# Mutating a helical minibinder against a Eubacteriales ferredoxin

The target was a protein from Eubacteriales annotated as a ferredoxin, or possibly one domain of it.

Target sequence: MENNRGAHPMHYHGGYHGGHHHHHHHHHHQGILDTLQRCEEMCEHMTTFLKRRHDVTMRKVQLELLRDCADICTLTAKFIARNSSFARGIAGFCAYICEVCGVECAKFPDRESQECARICFHCAKECRAFAGMH

The site was a largely helical face. Target residues F79, F86, I90, F93 and Y96 formed a hydrophobic stretch, bordered by K78, R82 and the S84–S85 loop at one end and by E64 and D68 toward the other. The binder had 66 residues in three helices.

Starting binder: MSFDEFIRRREEGFNNFEKEFEEIYEKGGDDEDDEEDYKEVKKVLKVIEKRLKKYPDALRERFEKQ

A model of the two together, with the target as the first chain:
């Protein structure tokens, strides 16, 4: 079985060629869009998960940052997908919010918060790359 | 990273982003799609900005507990 997860995606609209991975040819920015969707979904899941915890009063800052992170990830994905003039700017802000959210999540020992932190940090990295930031 | 530098980078990033948005809108915001996109951005940014301003003290407290 061929695994091409590390394969370089096509960047231009030249004709698509009949290679081994035909379904990838029309997904501009597929990596960042997948990352944004995963991050948004994890952040939304976390808000529902945390509200039921016995220590929810210690999670208020985390809950608010998770909502901010989900909101900006959703907007960023929409704008990247529709090639908005604002897509790069939004991605830059999204990277910032995701980093802040990830730092807060990383402070808590539960597996879910730790996984959310990893996802947020990865999302921040991808968004910085998209925005042209280092 | 110190907490003050963390906050400074956060606010600098937010300010730079707002400035970039205004520049994008001023230069090419006549398109109806750009106008709708700008409205959506402003709405989301305003919500997030309120949370960020509400939480500087809370975020500082959490950061310093490390």
């Amino acid at each position: 079985m061929e695994n091409n997860r590390g394969a370089h995606p096509m960047h231009y609209h030249g004709g698509y060629h009949g290679g081994h991975h035909h379904h990838h040819h029309h997904h501009h920015h597929q990596g960042i869009l997948d990352t944004l969707q995963r991050c948004e979904e994890m952040c939304e899941h976390m808000t529902t998960f945390l509200k039921r915890r016995h220590d929810v009063t210690m999670r208020k800052v985390q809950l608010e940052l998770l909502r901010d992170c989900a909101d900006i990830c959703t907007l960023t994905a929409k704008f990247i997908a529709r090639n908005s003039s604002f897509a790069r700017g939004i991605a830059g802000f999204c990277a910032y919010i995701c980093e802040v959210c990830g730092v807060e999540c990383a402070k808590f020992p539960d597996r879910e918060s730790q996984e959310c932190a990893r996802i947020c940090f990865h999302c921040a990295k991808e968004c910085r790359a998209f925005a042209g930031m280092h | 990273m110190s907490f003050d530098e963390f906050i400074r980078r956060r606010e600098e990033g937010f300010n730079n982003f707002e400035k970039e948005f205004e520049e994008i809108y001023e230069k090419g915001g006549d398109d109806e799609d750009d106008e709708e996109d700008y409205k959506e951005v402003k709405k989301v940014l305003k919500v997030i900005e309120k949370r960020l301003k509400k939480y500087p003290d809370a975020l500082r407290e959490r950061f310093e507990k490390q």

All structures and binding changes described here were predicted by computation, not observed in experiments. Each variant was made from, and compared with, the incumbent, the leading design at that point. Mutations always refer to the binder.

## Q66L

The model suggested that Q66L left affinity about where it was. The binder's terminal glutamine had only grazed target V103 and K107, whereas leucine rested against both. This added contact brought no evident benefit, and the starting design remained the incumbent.

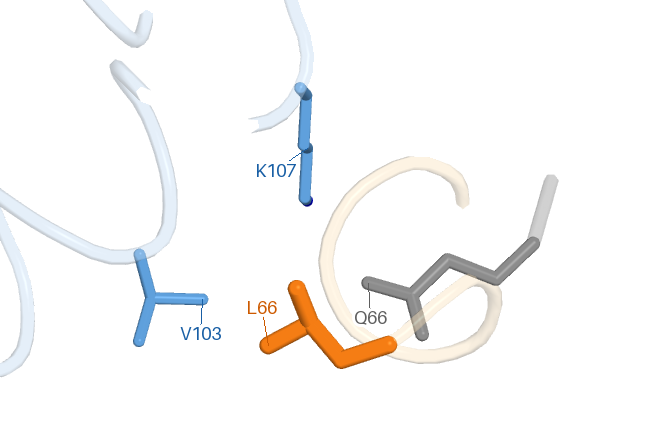
Q66L beside target V103 and K107, with the old side chain in gray, the new one in orange and target residues in blue. Dashes in these pictures mark polar contacts in a single prediction; some don't hold up in repeat predictions, and the text doesn't count them.

## D33N/D34I/R62Y

Taken together, D33N/D34I/R62Y appeared to favor binding in the model, and this variant became the incumbent. In helix 3, R62 had formed a salt bridge with target E104, while tyrosine lay against target Y96 and E99 instead. In helix 2, I34 exchanged a hydrogen bond to target S85 for contact with F86. Loop position 33 still only brushed target R82.

The binder also settled differently: its D31 now hydrogen-bonded to target S85 and its F14 reached Y96, although its R51 lost a salt bridge to D71. Better coverage of the target's aromatic rings may have helped, but no single mutation could be credited.

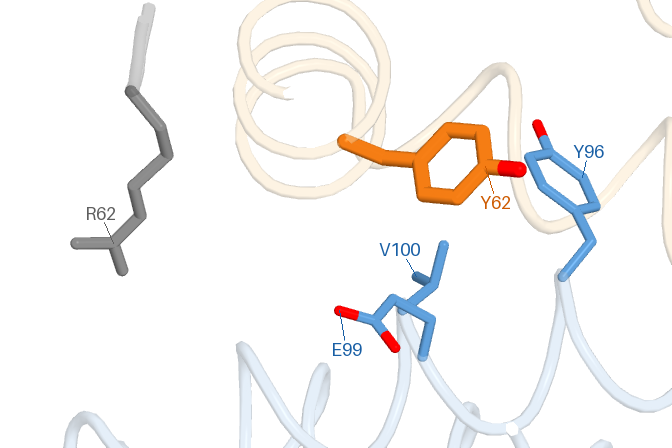
R62Y with target Y96, E99 and V100, the old binder superimposed on the new pose.

## Y55F

For Y55F, the predicted consequence was that binding held. This loop residue lay against target V61 and E64 with or without its hydroxyl, suggesting that the ring supplied the contact. The incumbent was retained.

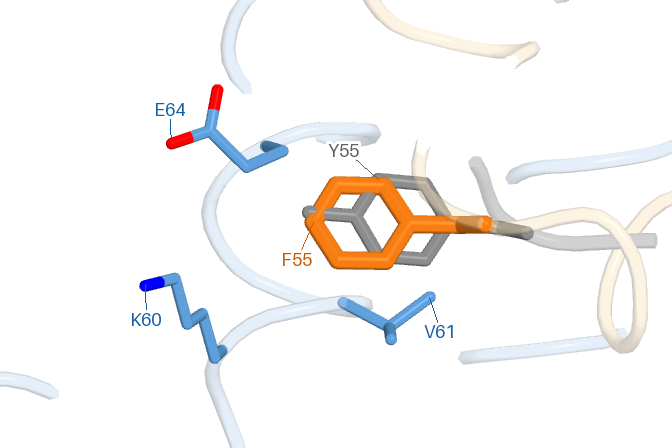
Y55F beside target K60, V61 and E64.

## F17N/Y25D/K54F

The model suggested that F17N/Y25D/K54F left affinity far lower, and it could not place the binder reliably. F17, in helix 1, had covered target G92, F93 and Y96, whereas Y25 had only skimmed F86 and K54 had no consistent partner. Putting a small amide on that hydrophobic surface was a plausible cause, though it was not tested alone. The variant was discarded.

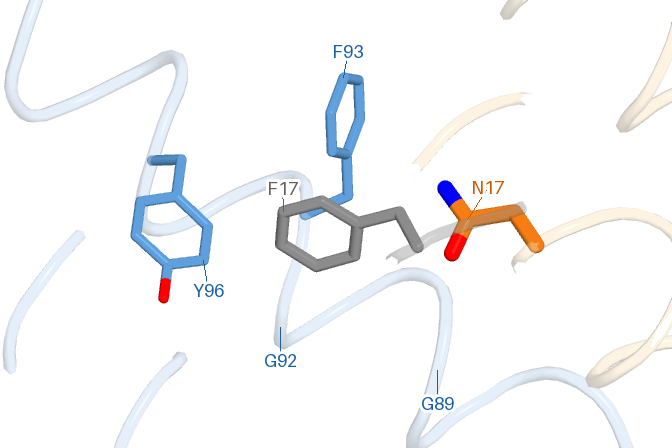
F17N with target G89, G92, F93 and Y96.

## D31F/E40K/L52P

As a set, D31F/E40K/L52P appeared to disfavor binding strongly in the model and was rejected. F31 lost the aspartate's hydrogen bonds to target S85. E40 had formed salt bridges with target K78 and R82, but lysine brought a positive charge close to K78. Proline at position 52, where leucine had made only light contacts, may have distorted helix 2. The binder moved on the target, and any of the three mutations could have contributed.

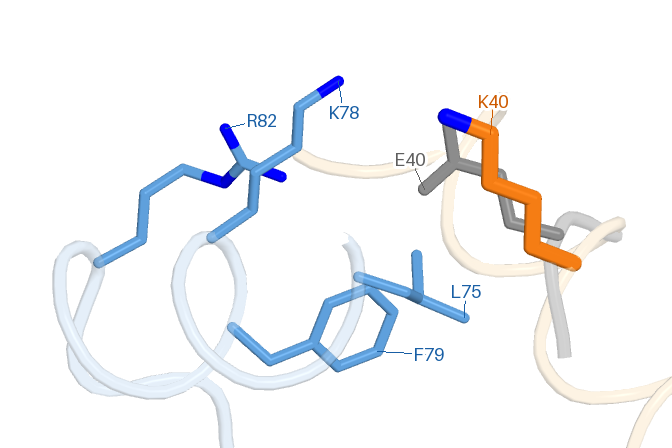
E40K with target L75, K78, F79 and R82.

## D31N

For D31N, the predicted consequence was weaker binding, so the incumbent stood. Aspartate in this loop had hydrogen-bonded to both the backbone and the side chain of target S85. Asparagine, though nearly the same size, kept neither bond, and new hydrophobic contacts elsewhere did not compensate. Since phenylalanine had also lost these bonds, the serine probably needed the carboxylate, a stronger acceptor than an amide.

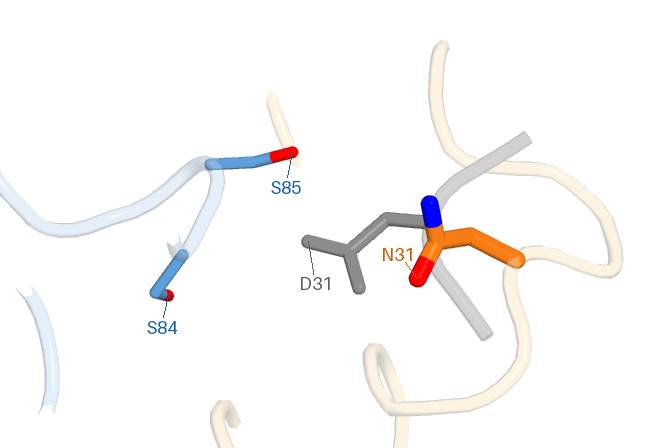
D31N beside target S84 and S85.

## D37S/E61I

The model suggested that D37S/E61I left affinity far lower, and the pair was dropped. D37, in helix 2, had formed a salt bridge with target R82 and a hydrogen bond with S84. Serine still touched target F79 and F86, but its only polar link was a hydrogen bond to R82. In helix 3, I61 lost the glutamate's contact with target V103. The missing charge pair offered a likely explanation, although the two effects were not separated.

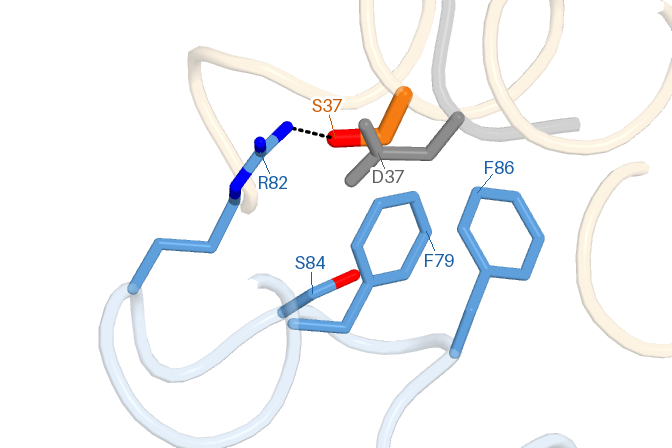
D37S with target F79, R82, S84 and F86.

## E61D

Taken on its own, E61D appeared to be binding-neutral in the model. The shorter acid still reached target V103, so side-chain length seemed to matter little here. The incumbent kept its glutamate.

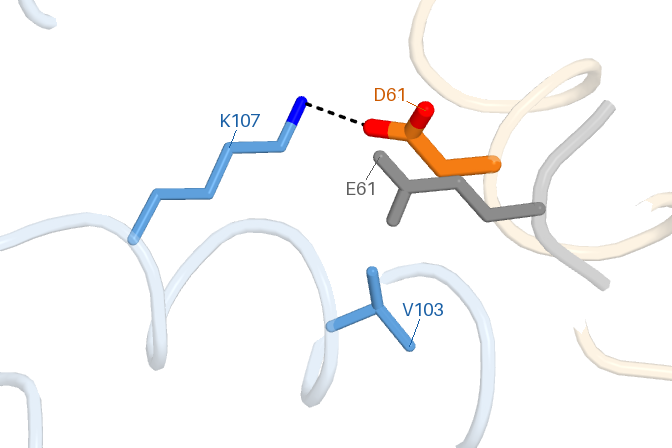
E61D beside target V103 and K107.

## I34S/D37Q/I48N

For I34S/D37Q/I48N, the predicted consequence was much weaker binding, with no dependable arrangement of the complex. All three mutations fell in helix 2. I34 had touched target F86, D37 had paired with R82, and I48 had lain against D68, F93 and I97. Losing two hydrophobic side chains and a charge probably undermined the helix's hold at several points. None was carried forward.

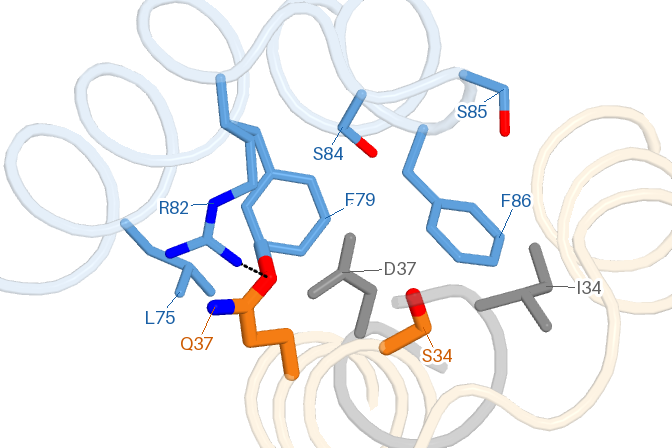
D37Q and I34S with target L75, F79, R82, S84, S85 and F86.

## F21H/R51N/A58L

The model suggested that F21H/R51N/A58L left affinity lower, and the incumbent stayed. F21, in helix 1, had spanned target F86, G89 and I90, but histidine retained only F86. In helix 2, N51 gave up the arginine's salt bridges to target E64 and D68. L58 gained contact with target V61, which apparently could not offset the combined losses.

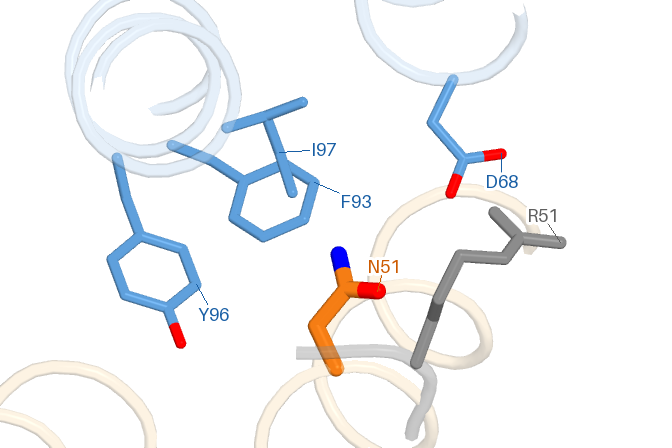
R51N with target D68, F93, Y96 and I97, the old binder superimposed on the new pose.

## K65L

By itself, K65L appeared to be binding-neutral in the model and was not adopted. This helix 3 position traded a salt bridge with target E99 for hydrophobic contact with V103, while binder Y62 gained a hydrogen bond to E99. The gains and losses may have roughly canceled.

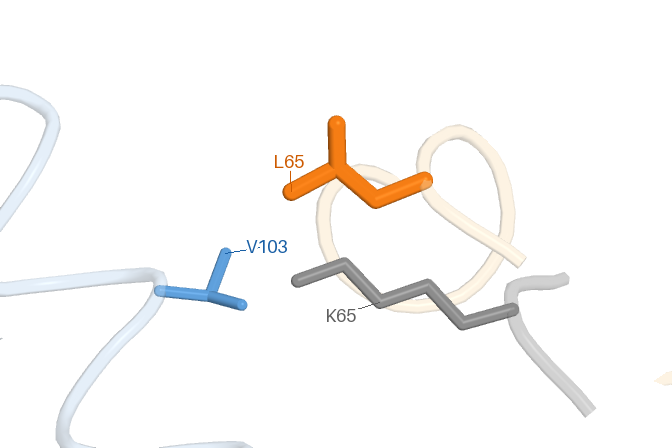
K65L beside target V103, the old binder superimposed on the new pose.

## G13I/Q66L

For G13I/Q66L, the predicted consequence was stronger binding, and it became the incumbent. Glycine in helix 1 had made no lasting contact, whereas isoleucine reached the ring of target Y96. Binder L59 also met target V100. Neither residue at position 66 engaged the target consistently. Because Q66L had been neutral alone, albeit in the starting design, G13I was the likelier contributor, perhaps by covering Y96 and steadying a helix that had contained a flexible glycine.

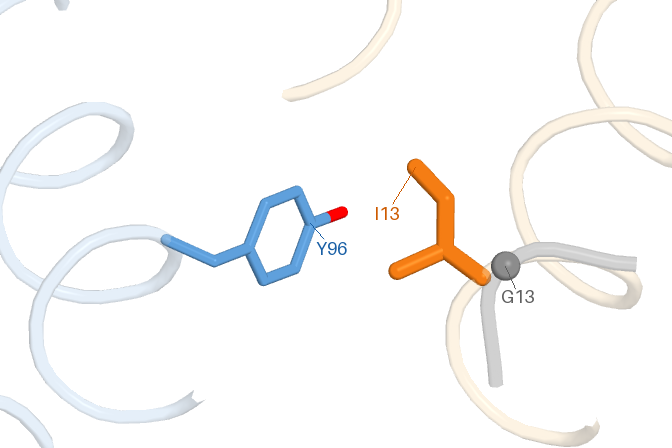
G13I beside target Y96.

## F17T/N33Y/Y62H

The model suggested that F17T/N33Y/Y62H left affinity far lower, and it was set aside. Threonine only grazed target G89 and F93, where F17 had lain against G92 and F93. H62 left target Y96, E99 and V100 for E104 and K107, and Y33 lost a faint contact with R82. Binder F14 and V41 also lost aromatic partners, suggesting a general loosening over the hydrophobic stretch.

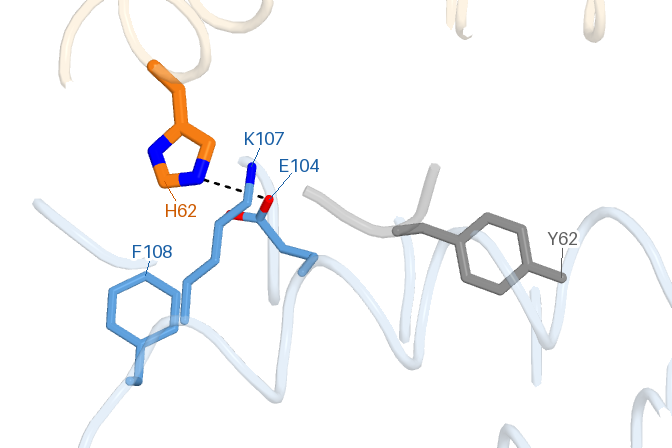
Y62H with target E104, K107 and F108, the old binder superimposed on the new pose.

## Y25R

In isolation, Y25R appeared to be binding-neutral in the model. Both side chains merely skirted target F86, so this helix 1 position seemed peripheral enough to tolerate a charge. The incumbent was unchanged.

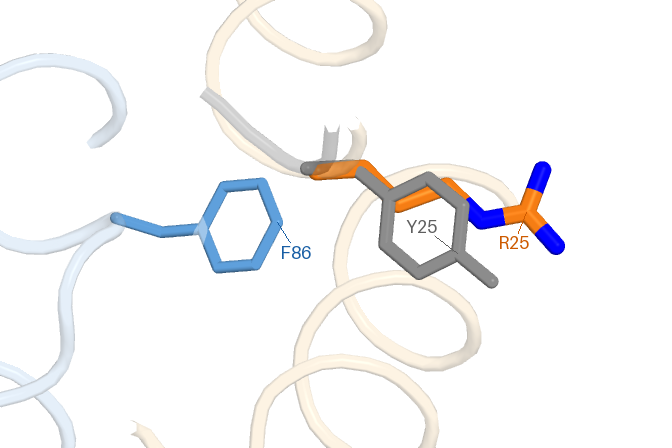
Y25R beside target F86.

## F17L/D37R/Y55F

For F17L/D37R/Y55F, the predicted consequence was much weaker binding, and no trustworthy complex emerged. Y55F had earlier been neutral, which pointed toward the other two mutations. Leucine lacked the flat ring that had covered target G92 and F93, and arginine replaced target R82's acidic partner with a potentially repulsive charge. The variant was rejected.

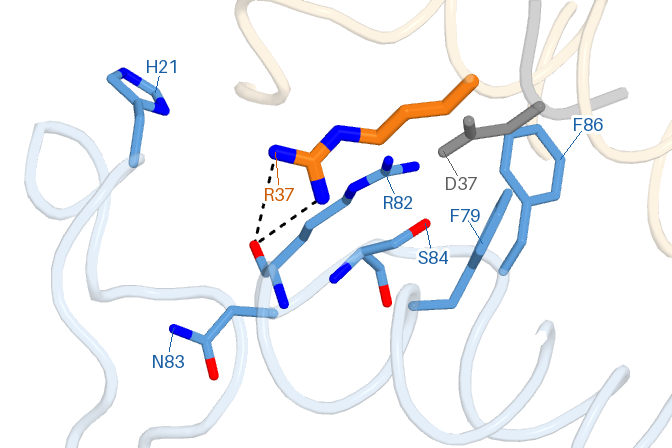
D37R with target H21, F79, R82, N83, S84 and F86.

## V41W/Y55V

The model suggested that V41W/Y55V left affinity lower, so it was not kept. V41, in helix 2, had nestled among target F79, F86 and I90. Tryptophan lost F86, perhaps being too bulky to sit in the same way. V55 touched target L65 and V100 instead of V61 and E64. Binder R51 and K54 gained salt bridges, but these evidently did not make up for the altered fit.

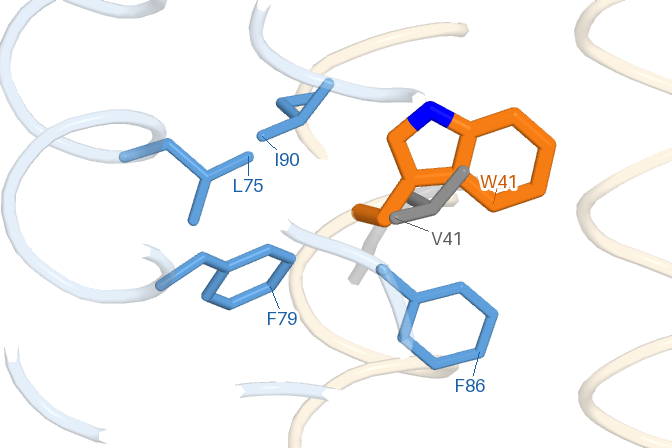
V41W with target L75, F79, F86 and I90.

## I13V/D37Y

Together, I13V/D37Y appeared to disfavor binding strongly in the model, which found no convincing placement for the binder. Valine shortened the side chain that had reached target Y96, and tyrosine put a large, uncharged ring where aspartate had engaged R82 and S84. The latter was the more drastic chemical change, but its share remained unknown. The incumbent stood.

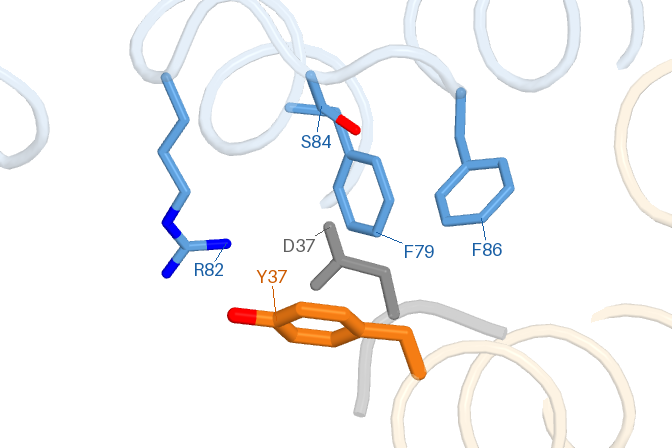
D37Y with target F79, R82, S84 and F86.

## L59E

For L59E, the predicted consequence was stronger binding, and it replaced the incumbent. Leucine in helix 3 had rested against target V100, while glutamate instead hydrogen-bonded to Y96. With binder I13, F14 and Y62 already around that tyrosine, an acceptor for its hydroxyl was plausibly worth more than the hydrophobic contact given up.

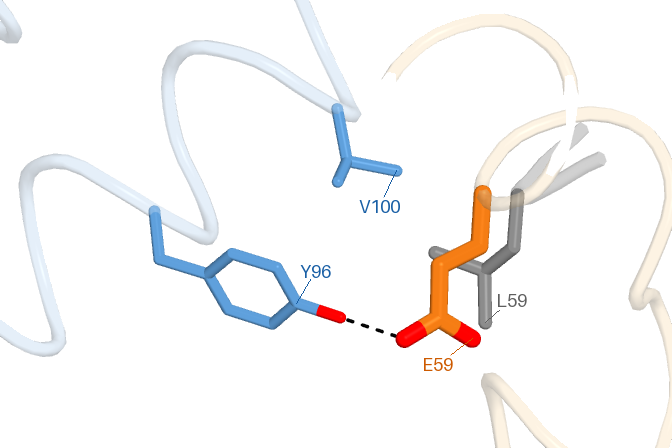
L59E beside target Y96 and V100.

## The resulting design

The best design carried G13I, D33N, D34I, L59E, R62Y and Q66L. It was predicted to bind far better than the starting design, and its interface was modeled with confidence.

Final binder: MSFDEFIRRREEIFNNFEKEFEEIYEKGGDDENIEEDYKEVKKVLKVIEKRLKKYPDAEREYFEKL

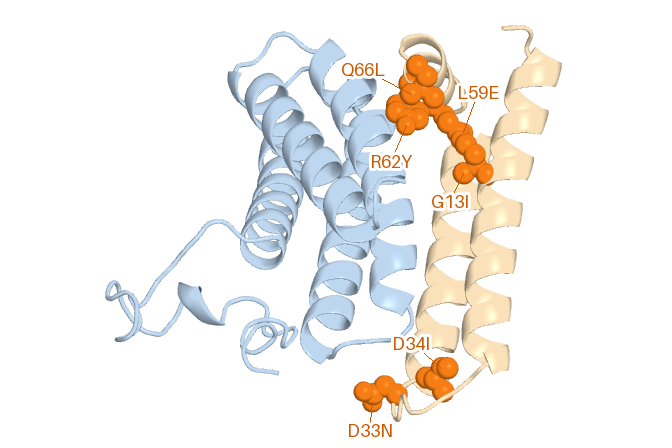
The final complex, with the target in pale blue, the binder in pale orange and side chains that differ from the start as orange spheres.

## What the target wanted from a binder

The predictions favored broad, well-fitted hydrophobic coverage: binder F17 over target G92 and F93, F21 and I34 against F86, a compact V41 among F79, F86 and I90, and I48 against F93 and I97. Target Y96 was best served by binder I13, F14 and Y62 around it, with E59 as a hydrogen-bond partner.

At the borders, the predictions favored acids at binder positions 31, 37 and 40, facing target S85, R82 and K78, and arginine at 51, facing E64 and D68. Of these, only D31 was tested singly. Every variant that replaced F17 or D37 was predicted to be much worse, though each carried other mutations. Binder positions 25, 55, 61, 65 and 66 tolerated the single substitutions tried.

The changes to avoid, by these predictions, were shrinking or polarizing the central hydrophobic residues, neutralizing or reversing those border charges, and probably adding bulk at position 41 or proline within helix 2.